Tuning a minibinder against a Fructobacillus nitroreductase

A tryptophan on a helix is the most distinctive residue of this site on the Fructobacillus nitroreductase. With a phenylalanine and nearby methionines it forms a hydrophobic patch, and the site also offers tyrosines, lysines and acidic side chains. The binder is a helical miniprotein of 88 residues. Every structure and binding effect described here is computed, and none has been measured.

Target sequence: MNFQTVVNSRRSIRWFQDRGVSTEALQAIVETAQKVPSFVNSQPVRVVIATGNTLATIREQHLQSVLNQTPSQSVLPYQPIPEWDDGAKANIMGWFASTKEQIGDDWGTMMGKAGANLYNAQAIVYLTLPKDYPDWSLVDLGAFSEALMLTAQDAGVDSLPAYEFVKFADDLMAPLKLTDDQQVVMGVGLGYRDEDSLLNQIRSGRMDTKSILTILD

Starting binder: SKEEQAIEILKIFFDDEDVEELMELLDEDDEDAEELAKFVQKVDSLFIYMFFFFGLEDDFRELMEALKKGKGRKAHKIMRKLVRGFTR

Modelled complex:
């Protein structure tokens, strides 16, 4: 697949088939993604992938945490909509309205139910950083995650970055065999899209390039 | 108005009938805890989703405590606060 096709076809998939992703595919995706640059080549990102029984345990614990209304424990706090700048607020509210228009009045219920079951992802890639990471390591993690999703797309594997994967950090420590010197910052679901899910019909717009770009000579 | 803005935001997440039902429940004199609890149960996943996005999770937990204890007046007060919170 050429690069432009990969970039243009990668999109968030919010319900996956029960079909697993092979260990070979997972290893190849990570091997390619780790070629991303990092600040002074520090390479701070570590990867733990849950599949099979480990993921089944995490999924059940997540559902119980949802049902128990457990507060969020994510390393990166969610930014409430009112706290964003006006431009970002408009984009966020526009995405909600567009999502309702694309898939109907029940979109929020569908989203909530899917998230409670971790979108039926068949592999979840957890990206960890050292406990005392510098801010530049978050920039590096962002680059790593994008390369991961693009590499997955090139291999025909669908992906989803989602807050739900890391919302309940306490649920993750034992199943992922994490030590106290590491923390899960981001999760990316991998799998093969369910073509029948309305959630997978969502397309997200982008601002006009002229609105975000200035070239000075 | 702030109430009109809150209704507009709610209609992004709920259908018009659910928004009307909620606003009618909040206008009721008896402030029945069981009726509000049934509404919340019906839309539960969406309430969690919305409250998370608006930074209102703590208020939602307080609401669920009040509903669990059958404190209808307190629960209705918290729900009115939550509805206003969407327009901060």
């Amino acid at each position: 697949m050429n690069f432009q096709t990969v970039v243009n076809s990668r999109r968030s998939i919010r319900w996956f088939q029960d079909r697993g992703v092979s260990t070979e595919a997972l290893q190849a995706i990570v091997e390619t993604a780790q070629k991303v640059p990092s600040f002074v080549n520090s390479q701070p990102v570590r990867v733990v992938i849950a599949t099979g029984n480990t993921l089944a345990t995490i999924r059940e614990q997540h559902l119980q945490s949802v049902l128990n209304q457990t507060p969020s424990q994510s390393v990166l706090p969610y930014q409430p909509i009112p706290e964003w700048d006006d431009g970002a607020k408009a984009n966020i509210m526009g995405w909600f309205a567009s999502t309702k228009e694309q898939i109907g009045d029940d979109w929020g219920t569908m989203m909530g139910k899917a998230g409670a079951n971790l979108y039926n992802a068949q592999a979840i890639v957890y990206l960890t950083l050292p406990k005392d990471y510098p801010d530049w390591s978050l920039v590096d993690l962002g680059a790593f995650s994008e390369a991961l999703m693009l590499t997955a797309q090139d291999a025909g594997v669908d992906s989803l970055p989602a807050y739900e994967f890391v919302k309940f950090a306490d649920d993750l420590m034992a199943p992922l065999k994490l030590t106290d010197d590491q923390q899960v910052v981001m999760g990316v679901g991998l799998g093969y899209r369910d073509e029948d899910s309305l959630l997978n019909q969502i397309r997200s717009g982008r601002m006009d390039t002229k609105s975000i770009l200035t070239i000075l000579d | 108005s702030k109430e009109e803005q809150a209704i507009e935001i709610l209609k992004i997440f709920f259908d018009d009938e659910d928004v009307e039902e909620l606003m009618e429940l909040l206008d009721e004199d008896d402030e029945d805890a069981e009726e509000l609890a049934k509404f919340v149960q019906k839309v539960d996943s969406l309430f969690i989703y919305m409250f998370f996005f608006f930074g209102l999770e703590d208020d939602f937990r307080e609401l669920m405590e009040a509903l669990k204890k059958g404190k209808g007046r307190k629960a209705h007060k918290i729900m009115r606060k939550l509805v206003r919170g969407f327009t901060r």

In the starting model, binder F13 on helix 1 lies against that tryptophan, target W107, and against target F96. The neighbouring binder backbone forms hydrogen bonds to target K100 and W107. Binder helix 3 brings L46, Y49, F52, F53 and F54 to the interface, and R61 on helix 4 rests on target P71. Each variant is made from the running best and compared with it, beginning with the starting binder.

1. I9V leaves predicted affinity about the same. This helix 1 isoleucine only grazes target M93, and the shorter valine does likewise, so the missing carbon seems to contribute little. Elsewhere, binder R61 loses its contact with target P71 at no evident cost. The starting binder remains the running best.

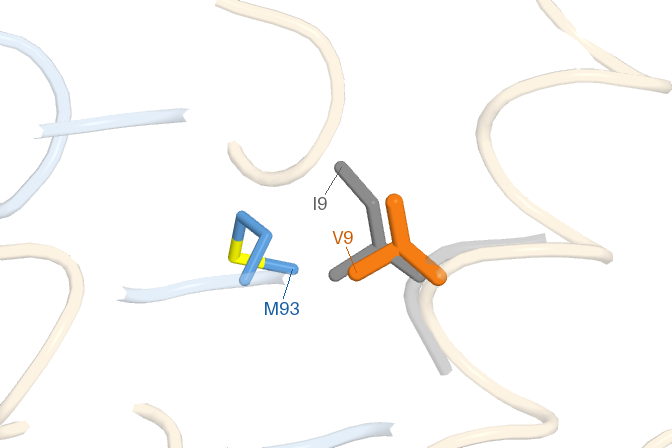
I9V beside target M93, with the old side chain in gray, the new one in orange and the target residue in blue. Only one of the repeated predictions is pictured each time, with dashes for its possible hydrogen bonds; the text goes by what most predictions agree on, which may be fewer bonds.

2. The predicted effect of F60L is neutral. The phenylalanine on helix 4 brushes target Q69, while leucine makes no lasting contact. Binder F52 also parts from target K167, and binder R61 from target P71, which suggests that these contacts carry little weight here. The mutation is not kept.

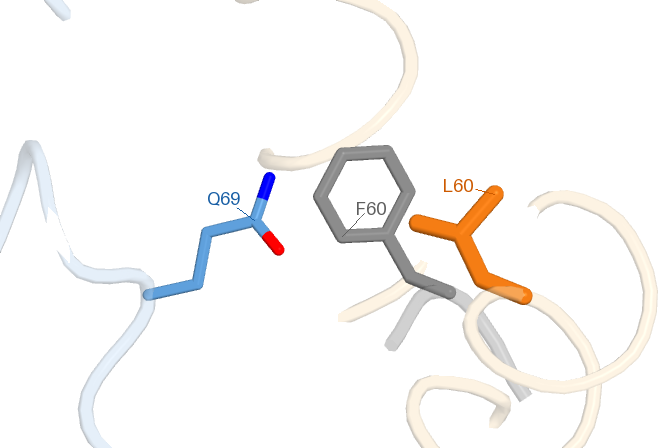
F60L shown with target Q69.

3. F13W is predicted to bind worse. The original phenylalanine sits against target F96 and W107, but with tryptophan the complex cannot be modelled reliably, so there are no new contacts to inspect. One possible reason is that this aromatic patch accommodates a single ring and lacks room for the larger indole. F13 stays.

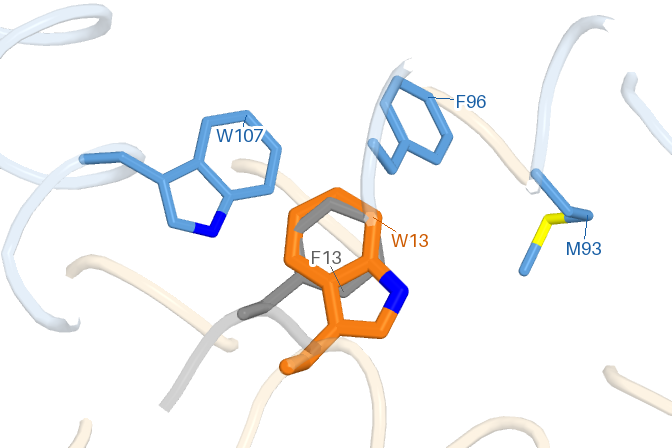
F13W shown with target M93, F96 and W107.

4. F52Y gives a poorer predicted binder. On helix 3, F52 lies among target Y78, Y163 and K167, whereas the tyrosine variant's placement is too uncertain to interpret. Tyrosine adds only a hydroxyl, but at the tip of a rigid ring that group might crowd the target or be buried without a partner. The running best is unchanged.

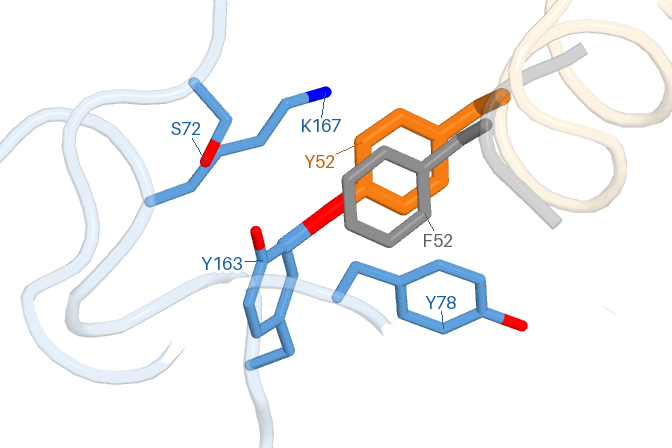
F52Y shown with target S72, Y78, Y163 and K167.

5. With F53L, predicted affinity hardly moves. The helix 3 phenylalanine touches target Y78, I81 and F96, and its backbone forms a hydrogen bond with the backbone of I81. Leucine keeps that bond and the F96 contact while giving up the rest, so an aromatic ring appears dispensable here. The mutation is not carried forward.

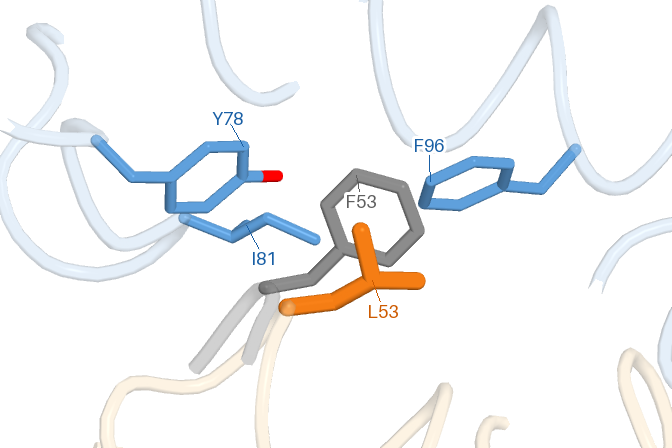
F53L shown with target Y78, I81 and F96.

6. S45N is predicted to bind about as well as the running best. Serine on helix 3 only just reaches target K113, and the same is true of asparagine. Exchanging one small polar side chain for another adds no appreciable contact, and the serine remains.

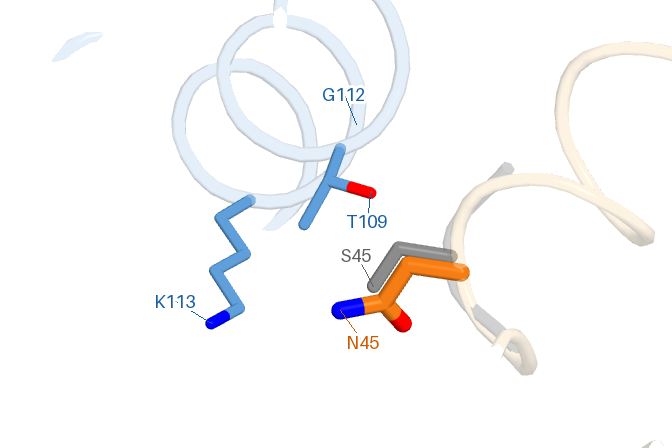
S45N shown with target T109, G112 and K113.

7. D15Q has no clear predicted effect. The aspartate, in the loop after helix 1, lies against target D105, which glutamine merely skims. Removing a negative charge next to another might be expected to help, but any relief is apparently small or offset by the looser contact. D15 is retained.

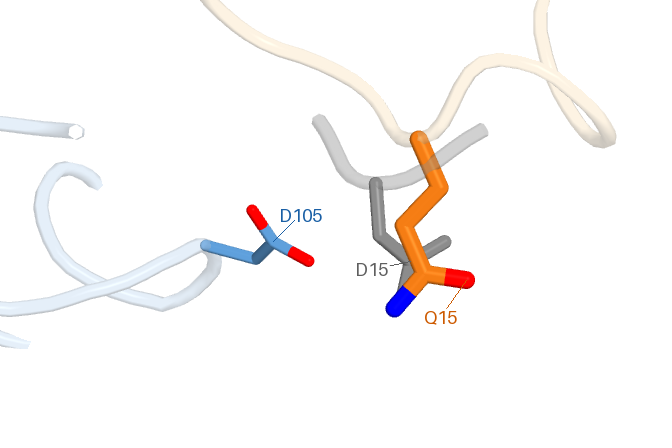
D15Q shown with target D105.

8. Predicted affinity is essentially unchanged by F60S. Serine gives up the ring's light touch on target Q69. Also lost are the contacts of binder D15, F53 and R61 with target D105, I81 and P71, respectively. Since both leucine and serine are tolerated, position 60 seems to contribute little in this background. The starting binder is still the running best.

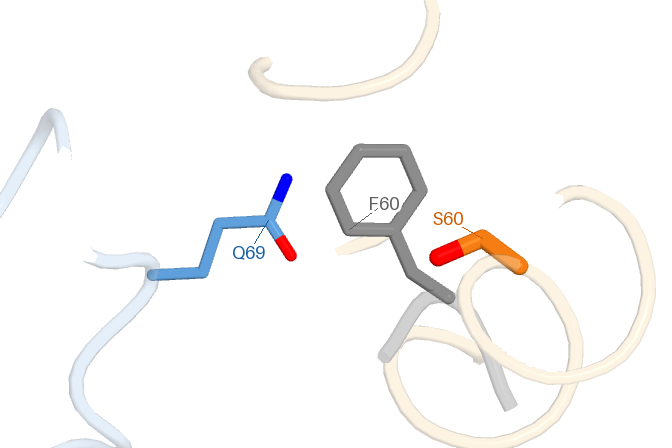
F60S shown with target Q69.

9. F53W is neither a better nor a poorer predicted binder. Tryptophan still meets target Y78 and F96 and keeps the backbone hydrogen bond to target I81, though it no longer packs against that residue. Phenylalanine, leucine and tryptophan all share that bond and the F96 contact, which may explain the indifference to size. The mutation is dropped.

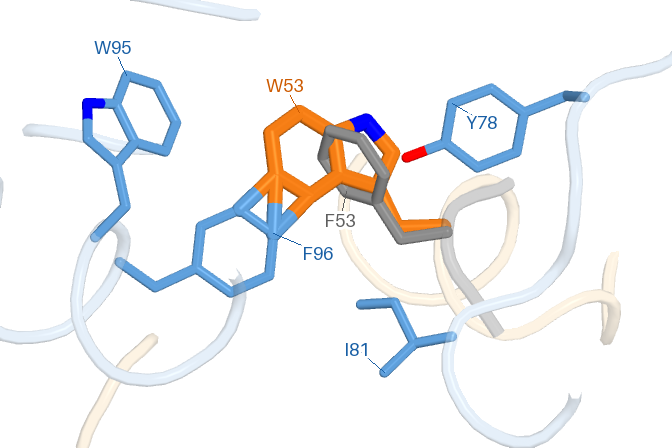
F53W shown with target Y78, I81, W95 and F96.

10. S45F/F53Q is predicted to bind far better. Where serine scarcely reached target K113, F45 spreads across target L67, G112, K113 and A116. Glycine and alanine leave room on a helix surface for a ring to settle, and leucine and the lysine stem can flank it. Q53 keeps the backbone bond to target I81 and the contacts with I81 and F96, and replaces ring packing against target Y78 with a hydrogen bond. Binder I48 also gains contact with target V66, and binder Y49 with target G112. The new hydrophobic surface at position 45 is a plausible source of the gain, but neither mutation is tested alone, so the credit cannot be divided. This variant becomes the running best.

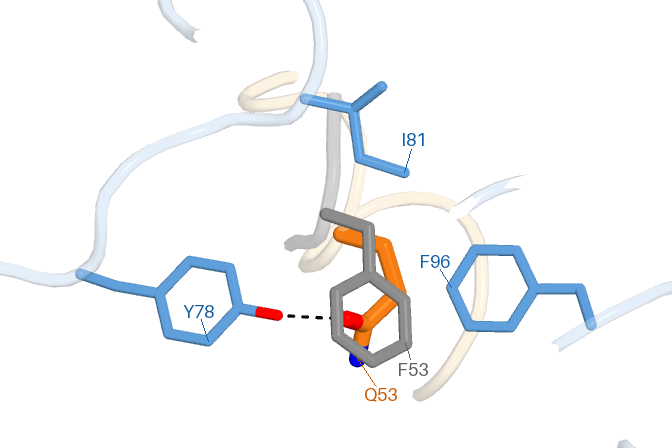
F53Q shown with target Y78, I81 and F96.

11. D15S makes no appreciable difference to predicted binding. Serine stays against target D105 and removes the close approach of like charges. Meanwhile, a salt bridge between binder E57 and target K167 disappears. These changes could cancel, or both could be minor. The running best keeps D15.

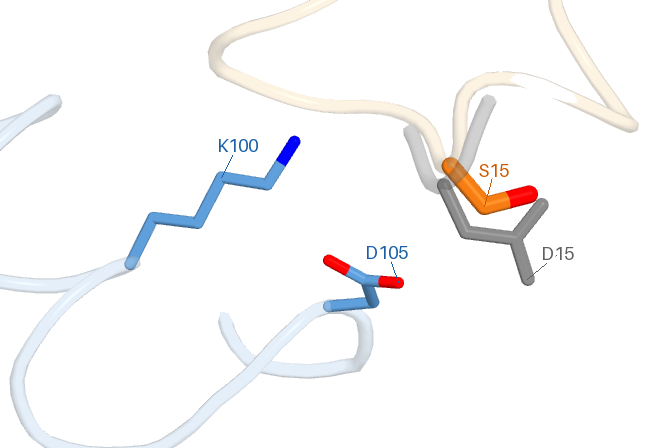
D15S shown with target K100 and D105.

12. F52Q is predicted to stabilize the complex. In the running best, the phenylalanine lies against target S72, Y78, Y163 and K167. Glutamine still touches the tyrosines and forms hydrogen bonds to target E164 and K167. Its flexible amide can both donate and accept, so it probably reaches these charged groups in a way that the rigid tyrosine tried earlier may not. The gain comes even though binder Y49 loses its packing against target G112, and binder Q53 against target I81. F52Q joins S45F/F53Q in the running best.

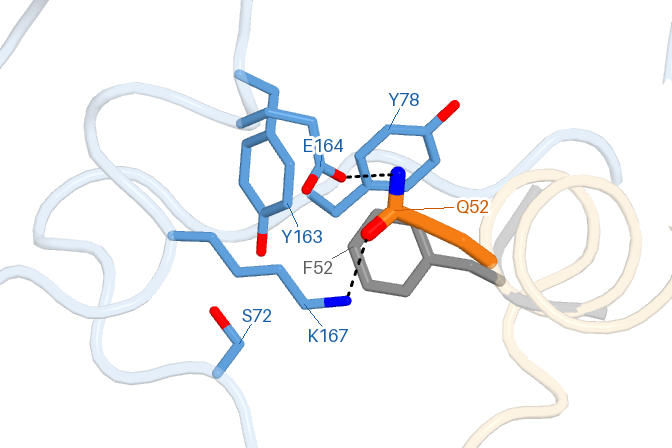
F52Q shown with target S72, Y78, Y163, E164 and K167.

13. Predicted affinity is far lower for Y49N/R61Y. On helix 3, Y49 rests against target W107 and M111, whereas asparagine leaves both and only grazes target G112 and K167. On helix 4, Y61 reproduces the arginine's contacts with target Q69 and P71, including the hydrogen bond to the Q69 backbone. Elsewhere, binder F14 loses its backbone bond to target K100 and binder F45 slips off target G112 and A116, although binder Q53 gains packing against target Y78. Uncovering the hydrophobic patch at position 49 looks the likelier cause, but the pairing leaves that unproven. Neither mutation is kept.

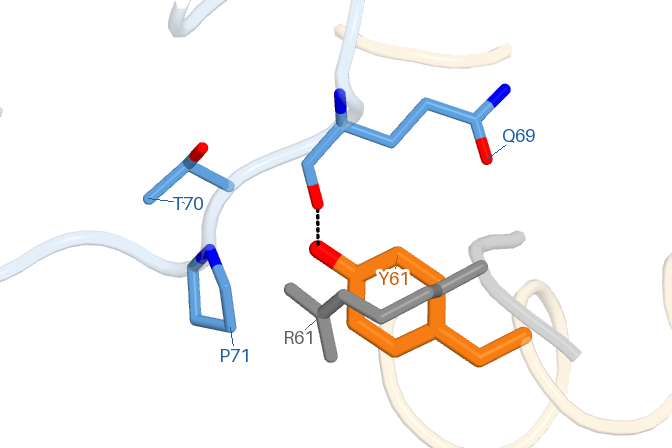
R61Y shown with target Q69, T70 and P71.

14. The predicted effect of F13L/G55Q is strongly negative. Leucine holds on to target F96 but no longer reaches W107. In the loop after helix 3, Q55 lies against target P80, which glycine hardly met. Binder I12 and M50 gain contacts with target A97 and W107, respectively. However, binder F45 leaves target A116, binder I48 leaves target V66, and binder Q52 loses its hydrogen bond to target E164. Together with F13W, this suggests that phenylalanine fits position 13 closely, though replacing a flexible loop glycine could also be responsible. Both mutations are discarded.

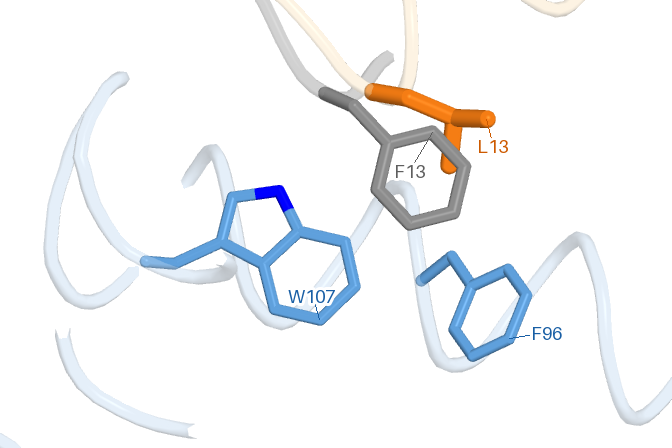
F13L shown with target F96 and W107.

15. D15S, now in the background containing Q52, again leaves predicted affinity level. Serine keeps the contact with target D105 without the aspartate's charge, and this time nothing is lost elsewhere. Taken with D15Q, the result implies that the repulsion costs little, perhaps because water screens it. The running best stands.

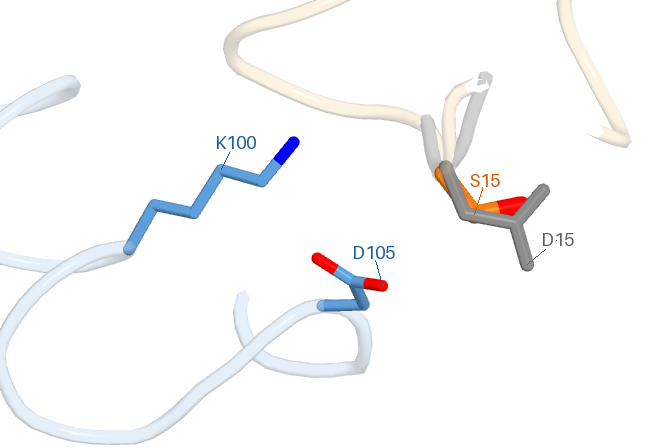
D15S shown with target K100 and D105.

16. I48V is an equivalent predicted binder. Both branched side chains on helix 3 touch target V66, so the smaller one appears sufficient. Binder M64 picks up a contact with target Q69 without evident benefit. I48 is retained.

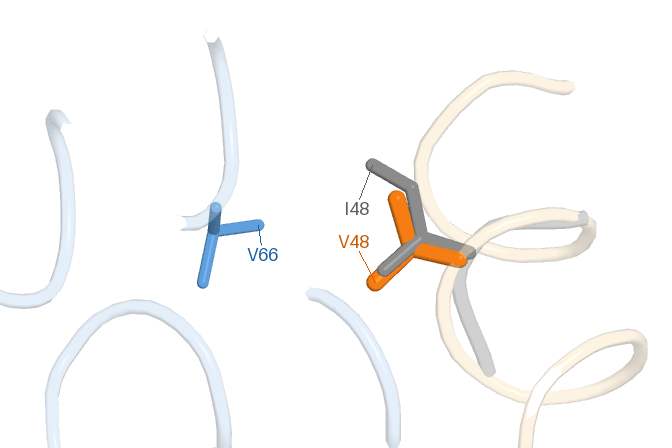
I48V shown with target V66.

17. Predicted affinity is higher with F86L. The position is on helix 5, and neither side chain makes a persistent contact with the target. Binder M64 gains contact with target Q69, but it also does so with the neutral I48V, so the contacts do not explain the result. An effect on the binder's own packing is possible. F86L is carried forward.

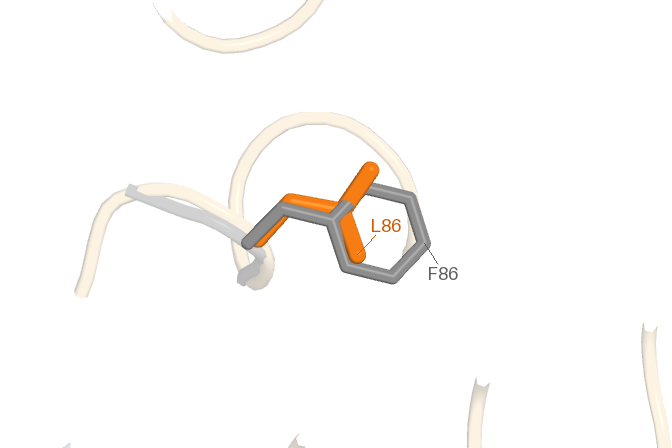
F86L, with no target residue near enough to be drawn.

The best design overall carries S45F/F52Q/F53Q/F86L. It is predicted to bind far better than the starting binder, and its interface is modelled with confidence.

Final binder: SKEEQAIEILKIFFDDEDVEELMELLDEDDEDAEELAKFVQKVDFLFIYMFQQFGLEDDFRELMEALKKGKGRKAHKIMRKLVRGLTR

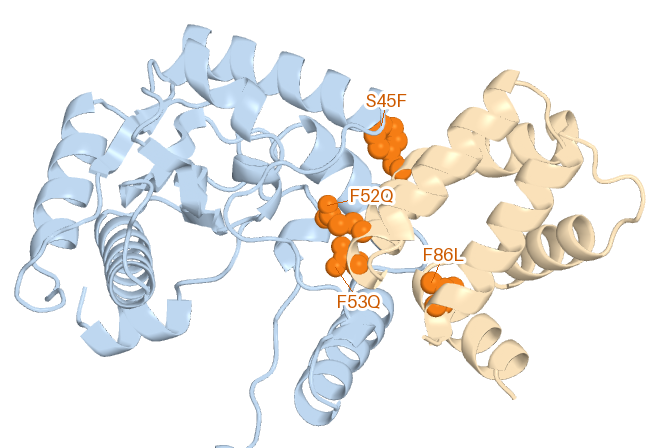
The whole final complex, with the target in pale blue, the binder in pale orange and the side chains that differ from the start as orange spheres.

Against this target, the predictions favor aromatic side chains over the hydrophobic helix surfaces. Binder F13 covers target F96 and W107, binder Y49 covers target W107 and M111, and binder F45 fills the space by target L67, G112, K113 and A116. The evidence for positions 45 and 49 comes from paired mutations. Binder I12, L46, I48 and F54 add nonpolar contacts around them, and the binder backbone forms hydrogen bonds to target I81, K100 and W107.

Near target Y78, E164 and K167, the predictions favor a flexible polar side chain. Glutamine does best of the residues tried at binder position 52. It also fits position 53, which accepts varied side chains, all of them preserving the backbone bond to target I81. The substitutions tried at binder positions 9, 15, 48 and 60 matter little, while leucine is preferred to phenylalanine at position 86, away from the interface. The changes to avoid are tryptophan at position 13, tyrosine at position 52, and the combinations Y49N/R61Y and F13L/G55Q, each of which takes an aromatic ring off target W107.